# Binding a strand edge on dihydroneopterin aldolase

This site on dihydroneopterin aldolase from Campylobacterales poses a mixed chemical problem. An exposed strand edge offers backbone hydrogen bonds, aromatic and aliphatic side chains lie beside it, and lysines ring the area. A binder has to reconcile burying nonpolar surface with keeping those polar groups paired or solvated.

Target sequence: MKISIKKLTFKSIIGILDFEREKKQKVVVDLSFEYDFRNDEFINYAEVSKLIKTTMKNKKYYLLEDAIKDISSLLYEKYSIKNLKLKISKPDILKDCIVSLSL

Starting binder: GNAFEFEVEIEYDDEDGNLKKLRIRAKDANGEYGLEFEFDFNNEYDEEDEEEEEELEELEEALFEIVKSAILLFIRRMRRRERRRRRRRG

The predicted pose of the binder on its target:
């Protein structure tokens, strides 16, 4: 089974700049993953989305690299998934471009 | 393989964070769909306080139960067809 979650959007503290530590900014998360579906083993996509939002909001990451590594590790640890694709974006940090990191 | 591959796609709106689309598909080895349906959400509510958040959470839980039921029912029908085919051939 393949799950795709597109444009998961919330505000959180992320980044190293002084204003980034003081004010929440828009974060957009895109992910997909696969798991071997066998009888009644469902991964609840709403639970996955909530876990990502809660972790990002609580940890207040400085670096996107740390956020993407931690979120990736957390998902692999909690769920028996494979082929995780994860992208975290800061669309409002720069006027003319979107800062993002992908795994 | 010879089994259906299920795809569940959830899309949010990156302007307000509301749920926009939910799609469920079952694709066979030839790339043909044996199950396909889509829910499109037209949320015209402004992002309100906690009451709107609770309604969204309730909607997502209900949608997950519908997704689970649809997939399980489809699988049970496919397994019954496969058993009938094997008995006729065996």
């Amino acid at each position: 089974m393949k799950i795709s979650i597109k444009k998961l959007t919330f505000k959180s503290i992320i980044g190293i700049l002084d204003f980034e530590r003081e004010k929440k900014q828009k974060v957009v998360v895109d992910l997909s993953f696969e798991y071997d579906f066998r009888n009644d083993e469902f991964i609840n996509y709403a639970e996955v989305s909530k876990l990502i939002k809660t972790t990002m909001k609580n940890k207040k990451y400085y670096l996107l690299e740390d956020a993407i590594k931690d979120i990736s590790s957390l998902l692999y640890e909690k769920y028996s998934i494979k082929n995780l694709k994860l992208k975290i974006s800061k669309p409002d940090i720069l006027k003319d471009c979107i800062v993002s990191l992908s795994l | 393989g010879n089994a259906f591959e299920f795809e569940v796609e959830i899309e949010y709106d990156d302007e307000d964070g509301n749920l926009k689309k939910l799609r469920i598909r079952a694709k066979d080895a030839n790339g043909e769909y044996g199950l396909e349906f889509e829910f499109d959400f037209n949320n015209e509510y402004d992002e309100e306080d906690e009451e709107e958040e609770e309604e969204l959470e309730e909607l997502e839980e209900a949608l997950f139960e519908i997704v689970k039921s649809a997939i399980l029912l489809f699988i049970r029908r496919m397994r019954r067809r496969e058993r009938r085919r094997r008995r006729r051939r065996g």

At the start, the binder's first strand pairs with target Lys2, Ser4 and Lys6, while its helix lies across target Phe37 and the stretch from Phe42 to Ala46. All structures and effects on binding here are computed, not measured. Each trial makes substitutions in the reference, the best binder so far, and is compared with it.

## Trial 1

Changing phenylalanine 6 to leucine and phenylalanine 64 to valine is predicted to destabilize the complex. Leu6 preserves the old contacts, but Val64 reaches only target Asn44 and Tyr45, giving up Phe42 and Ile43. The missing ring at 64 is the likelier cause, though the pair is not separated.

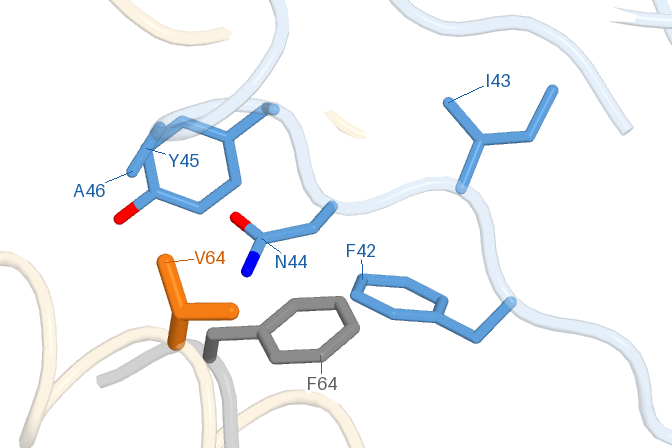
Phenylalanine 64 to valine, with the old side chain gray, the new one orange, and target Phe42 through Ala46 blue. Throughout, dashed lines are the polar contacts of just the one model drawn; the description keeps to bonds found in a majority of the models.

## Trial 2

Together, glutamate 11 to aspartate, tyrosine 12 to lysine, glutamate 60 to isoleucine and arginine 79 to lysine are expected to hurt badly. The binder can no longer be placed reliably. One suspect is Lys12, which puts a positive charge where a ring lay against target Ile5, Lys7 and Leu8.

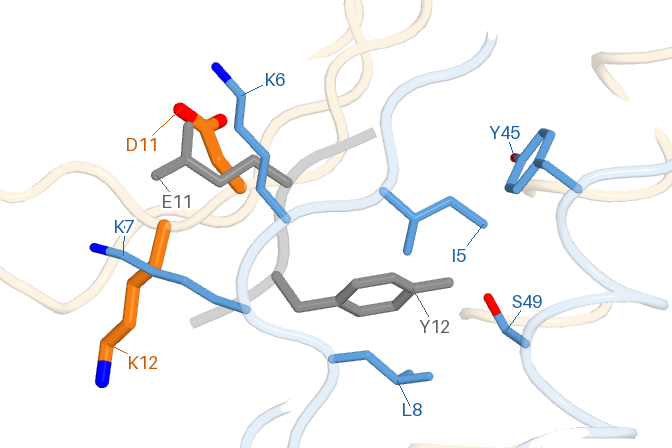
Tyrosine 12 to lysine and glutamate 11 to aspartate, overlaid on the earlier pose beside target Ile5 through Leu8.

## Trial 3

With glutamate 9 to aspartate and glycine 17 to glutamine, predicted affinity decreases. Gln17 gains a hydrogen bond to the backbone of target Thr9, but the shorter Asp9 loses its packing and salt bridge with target Lys6 and only grazes Ser4. The lost reach probably outweighs the new bond.

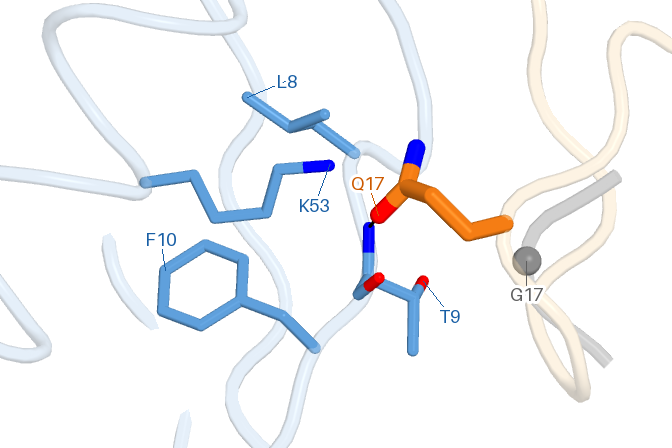
Glycine 17 to glutamine near target Leu8, Thr9 and Phe10.

## Trial 4

Isoleucine 10 to leucine with glutamate 61 to glutamine is predicted to stabilize the complex, and this becomes the reference. Leu10 retains the strand pairing and its contact with target Tyr45, which binder Val8 and Val67 now also touch. Gln61 turns a marginal contact with target Asn44 into a hydrogen bond. Either change could be responsible.

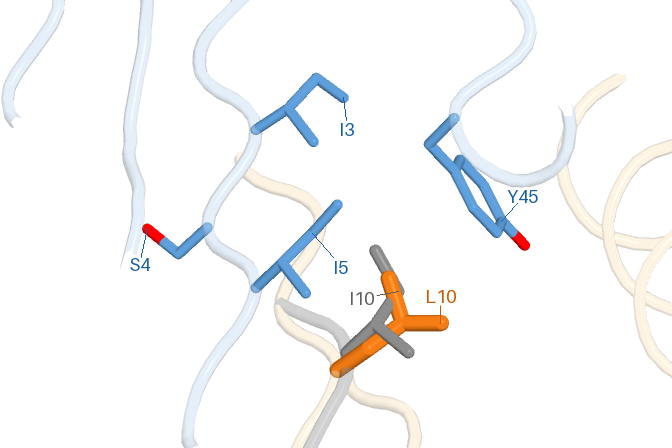
Isoleucine 10 to leucine beside target Ile3, Ser4, Ile5 and Tyr45.

## Trial 5

Aspartate 13 to leucine and arginine 79 to tyrosine decrease predicted affinity sharply, leaving no dependable model of the complex. The original residues only brush target Thr9 and Asp40, respectively, so the contacts do not explain the loss.

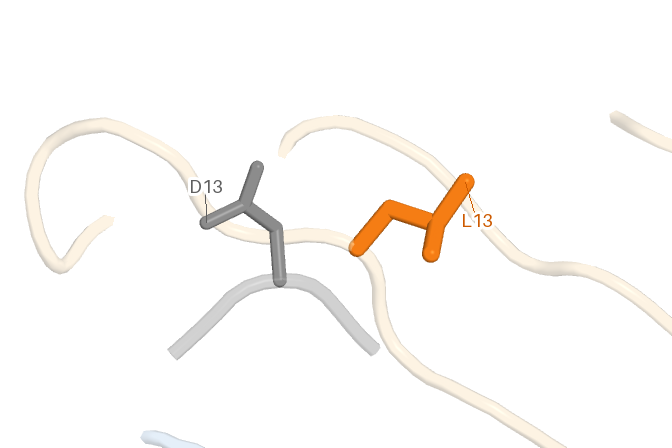
Aspartate 13 to leucine, with no target residue near enough to draw.

## Trial 6

Glutamate 9 to arginine with phenylalanine 64 to tyrosine leaves predicted affinity about the same, so the reference stands. Tyr64 covers the same target residues as phenylalanine. Arg9 forfeits the salt bridge yet still lies along target Ser4 and Lys6, suggesting that length matters more than charge here.

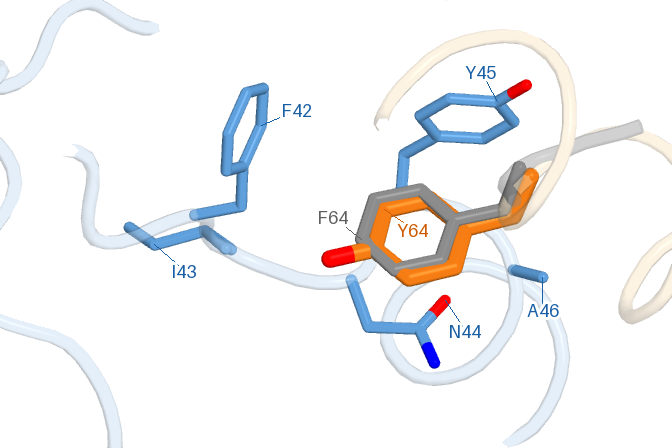
Phenylalanine 64 to tyrosine against target Phe42 through Ala46.

## Trial 7

Combining leucine 10 to glutamate, aspartate 13 to glycine, glutamate 47 to asparagine and phenylalanine 64 to alanine is predicted to destabilize the complex severely. No trustworthy placement emerges. Leu10 and Phe64 both contact target Tyr45 in the reference, and a carboxylate and a methyl group are plausibly poor replacements around that ring.

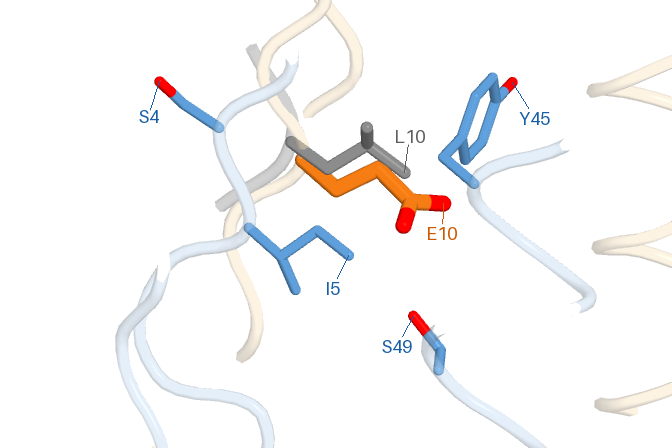
Leucine 10 to glutamate near target Ile5, Tyr45 and Ser49.

## Trial 8

Tyrosine 12 to alanine, glutamate 47 to arginine and phenylalanine 64 to glycine are expected to hurt greatly. The binder shifts: Ala12 meets target Thr9 instead of Ile5, Lys7 and Leu8, and Gly64 makes almost no contact. Arg47 faces target Lys57 with a like charge where glutamate formed a salt bridge. All three may contribute.

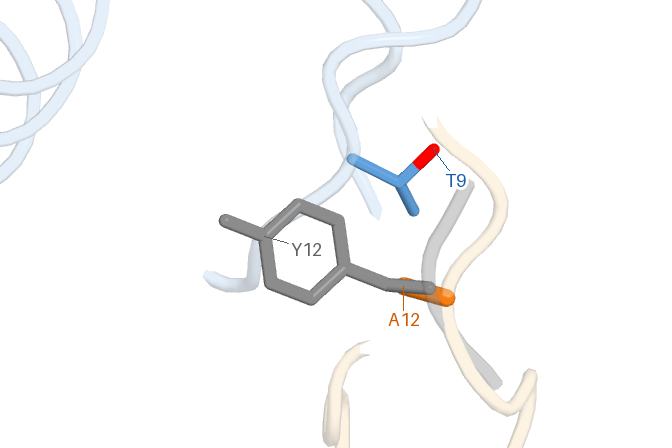
Tyrosine 12 to alanine near target Thr9, with the old binder overlaid on the new pose.

## Trial 9

After leucine 10 to proline and glutamine 61 to asparagine, predicted affinity decreases. Asn61 still bonds to target Asn44, but proline has no amide hydrogen, and backbone pairing with target Ser4 disappears. Binder Val8 and Phe64 also lose target Tyr45. A disturbed strand is the natural explanation.

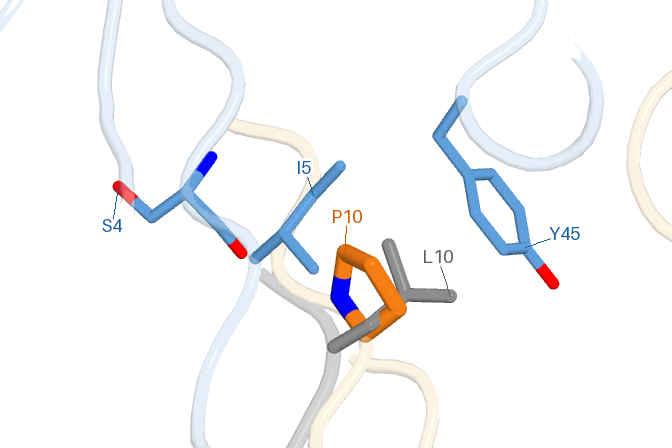
Leucine 10 to proline beside target Ser4, Ile5 and Tyr45.

## Trial 10

Glutamate 11 to valine, tyrosine 12 to aspartate and lysine 68 to tyrosine are predicted to destabilize the complex strongly. The binding geometry becomes uncertain. As in trial 2, a charge replaces the ring next to target Ile5 and Leu8, which implicates position 12 without isolating it.

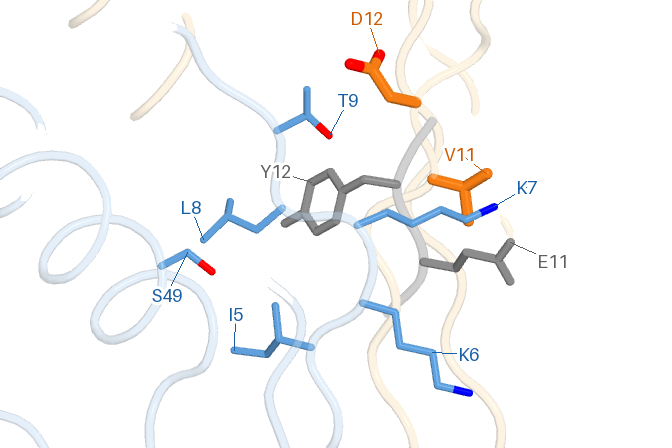
Tyrosine 12 to aspartate and glutamate 11 to valine near target Ile5 through Thr9.

## Trial 11

The set of glutamate 9 to glutamine, leucine 10 to tyrosine, glutamine 61 to arginine and lysine 68 to phenylalanine is expected to hurt. The binder moves, and Tyr10 bonds to target Ser49 while losing Ser4 and Tyr45, perhaps because it is too bulky for leucine's place. Arg61 loses the bond to target Asn44 and approaches the similarly charged Lys50.

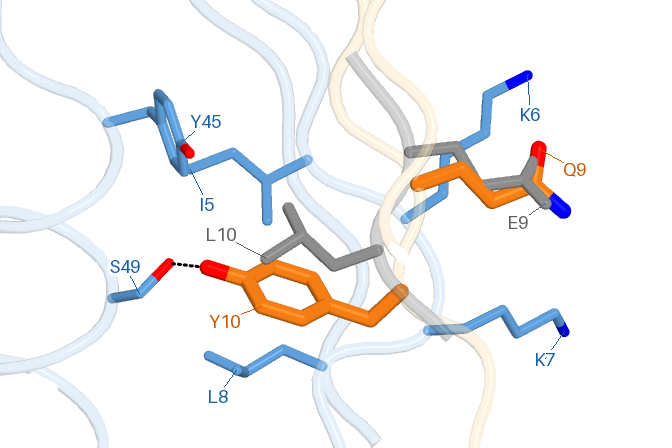
Leucine 10 to tyrosine and glutamate 9 to glutamine near target Lys6, Tyr45 and Ser49, with the old binder overlaid on the new pose.

## Trial 12

Aspartate 14 to glutamate and glutamate 15 to lysine make little difference to predicted affinity and are not kept. Glu14 maintains the backbone hydrogen bond to target Lys26 while trading Lys7 for Val28. Position 15 stays at the fringe of the interface.

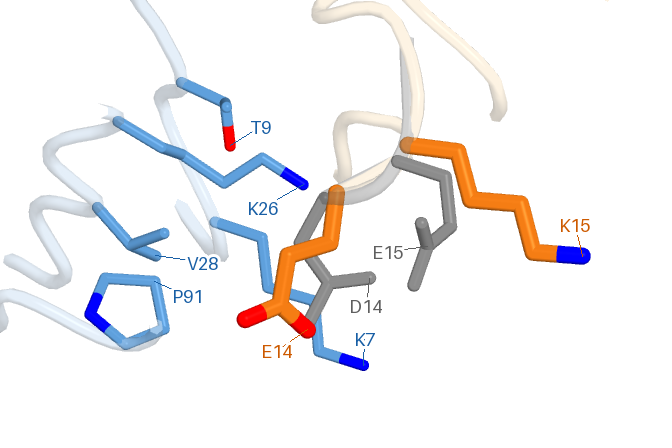
Aspartate 14 to glutamate and glutamate 15 to lysine near target Lys7, Lys26 and Val28.

## Trial 13

With isoleucine 24 to valine and glycine 34 to lysine, predicted affinity increases, and both carry forward. These positions, on the binder's second and third strands, make no consistent contact with the target before or after, and binder Val67 loses target Tyr45. The contacts leave this gain unexplained.

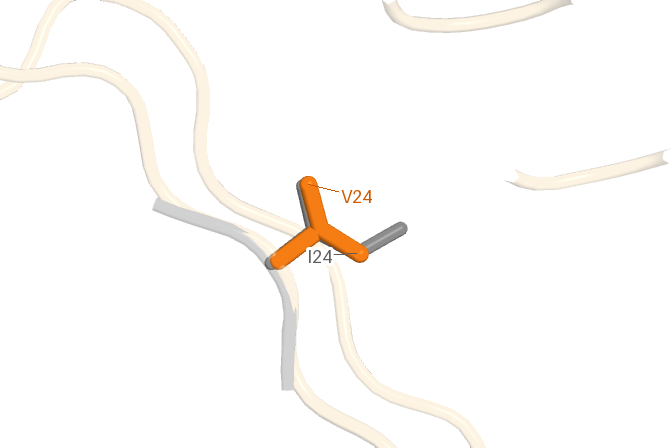
Isoleucine 24 to valine, with no target residue within drawing range.

## Trial 14

Tyrosine 12 to phenylalanine, glutamate 15 to lysine, glutamate 60 to valine and leucine 72 to glutamine are expected to help, giving a new reference. Phe12 keeps tyrosine's contacts, so the hydroxyl appears dispensable. Val60 settles against target Ala46, a nonpolar match for a residue that glutamate only skimmed. Lys15 replaces a salt bridge to target Lys26 with a backbone hydrogen bond, and Gln72 retains target Phe42 but not Asp40. Peripheral salt bridges also rearrange, so the credit cannot be assigned.

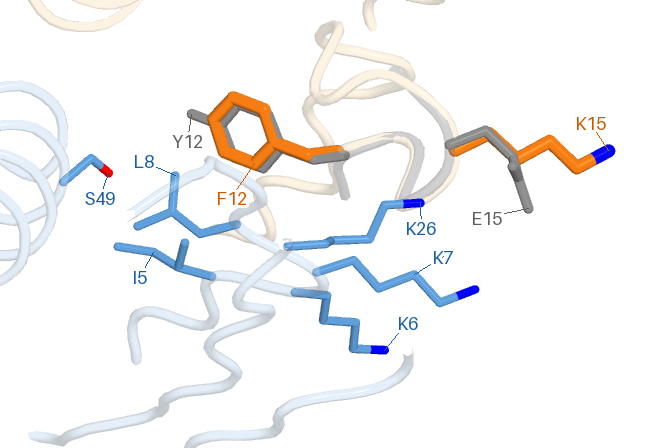
Tyrosine 12 to phenylalanine and glutamate 15 to lysine near target Ile5 through Leu8 and Lys26.

## Trial 15

Alanine 3 to proline with glutamate 11 to aspartate is predicted to be roughly neutral, and neither is adopted. Position 3 stays off the interface, and Asp11 still rests against target Lys6. That makes Asp11 an unlikely sole cause of the loss in trial 2.

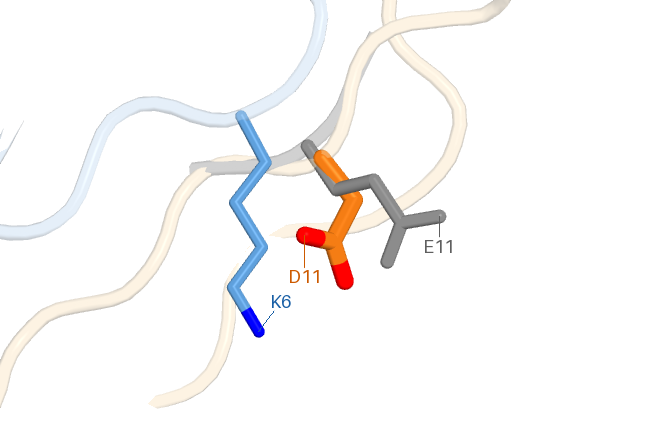
Glutamate 11 to aspartate beside target Lys6.

## Trial 16

On changing phenylalanine 6 to tryptophan and valine 8 to tyrosine, predicted affinity decreases steeply. Both positions keep their contacts and Tyr8 adds target Met1, but binder Ile71 loses target Phe37. The larger rings may crowd the helix, although the contacts alone hardly account for so large an effect.

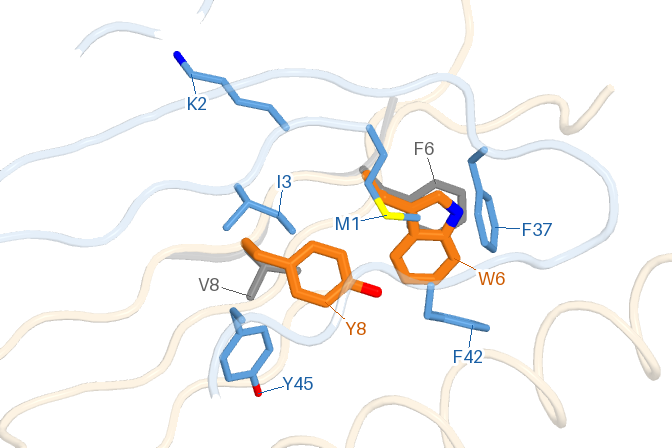
Valine 8 to tyrosine and phenylalanine 6 to tryptophan among target Met1, Ile3, Phe37 and Tyr45.

## Trial 17

Phenylalanine 6 to methionine, glutamate 53 to isoleucine, valine 60 to alanine and glutamine 61 to tryptophan are predicted to destabilize the complex greatly. Met6 holds the same partners, so the cost may lie in the helix. There, Ile53 gives up salt bridges to target Lys53 and Lys57, Ala60 scarcely reaches target Ala46, and Trp61 touches target Asn44 without the hydrogen bond.

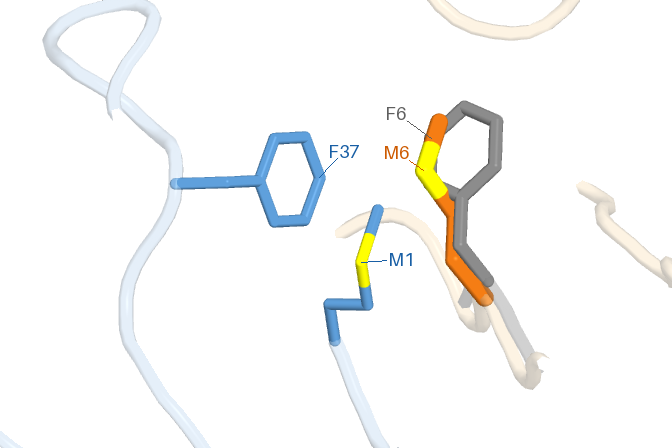
Phenylalanine 6 to methionine beside target Met1 and Phe37.

## Trial 18

Glutamate 47 to phenylalanine, glutamate 53 to glutamine and glutamate 57 to aspartate are predicted to stabilize the complex, and all are kept. Where Glu47 just grazed target Lys11, Phe47 extends from its loop across target Thr9, Phe10, Lys11 and Lys26. The methylene groups of lysine offer good packing for a ring, so this added burial plausibly drives the gain, though it is not tested alone. Asp57 still pairs with target Lys53, while binder Gln53 loses its salt bridges, which suggests they are dispensable.

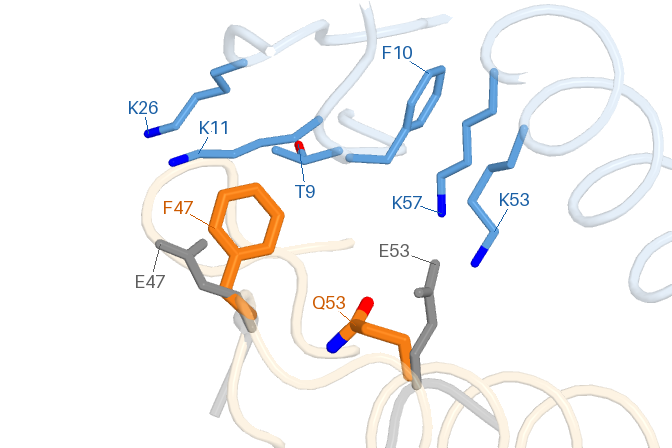
Glutamate 47 to phenylalanine and glutamate 53 to glutamine near target Thr9, Phe10, Lys11, Lys26 and Lys53.

## What the target wants

The design from trial 18 is the best overall, with predicted affinity far above the start and a confidently modelled interface. It carries the substitutions from trials 4, 13, 14 and 18.

Final binder: GNAFEFEVELEFDDKDGNLKKLRVRAKDANGEYKLEFEFDFNNEYDFEDEEEQEELDELVQALFEIVKSAIQLFIRRMRRRERRRRRRRG

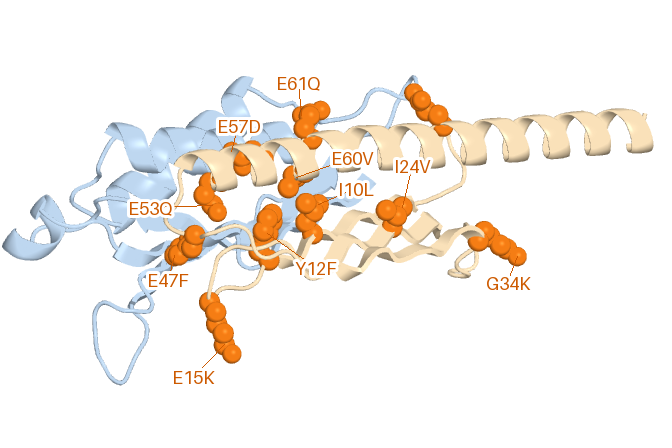
The final complex, with the target pale blue, the binder pale orange, and side chains that differ from the start as orange spheres.

The predictions favor an unbroken binder strand whose positions 6, 8, 10 and 12 pair with target Lys2, Ser4 and Lys6. Its side chains should be nonpolar and well fitted: phenylalanine at 6, valine at 8, leucine at 10 and an aromatic ring at 12. Position 9 seems to need enough length to lie along target Ser4 and Lys6.

On the helix, they favor phenylalanine or tyrosine at 64 over target Phe42 through Tyr45, valine at 60 against target Ala46, and an amide at 61 for target Asn44. A ring at loop position 47 extends the interface, and acidic residues at the rim can pair with target lysines, though individual salt bridges appear expendable.

Because the substitutions come in groups, these preferences are inferences. On that footing, the predictions argue against charge at 10 or 12, proline in the pairing strand, oversized rings at 6, 8 and 10, and small residues at 12 or 64.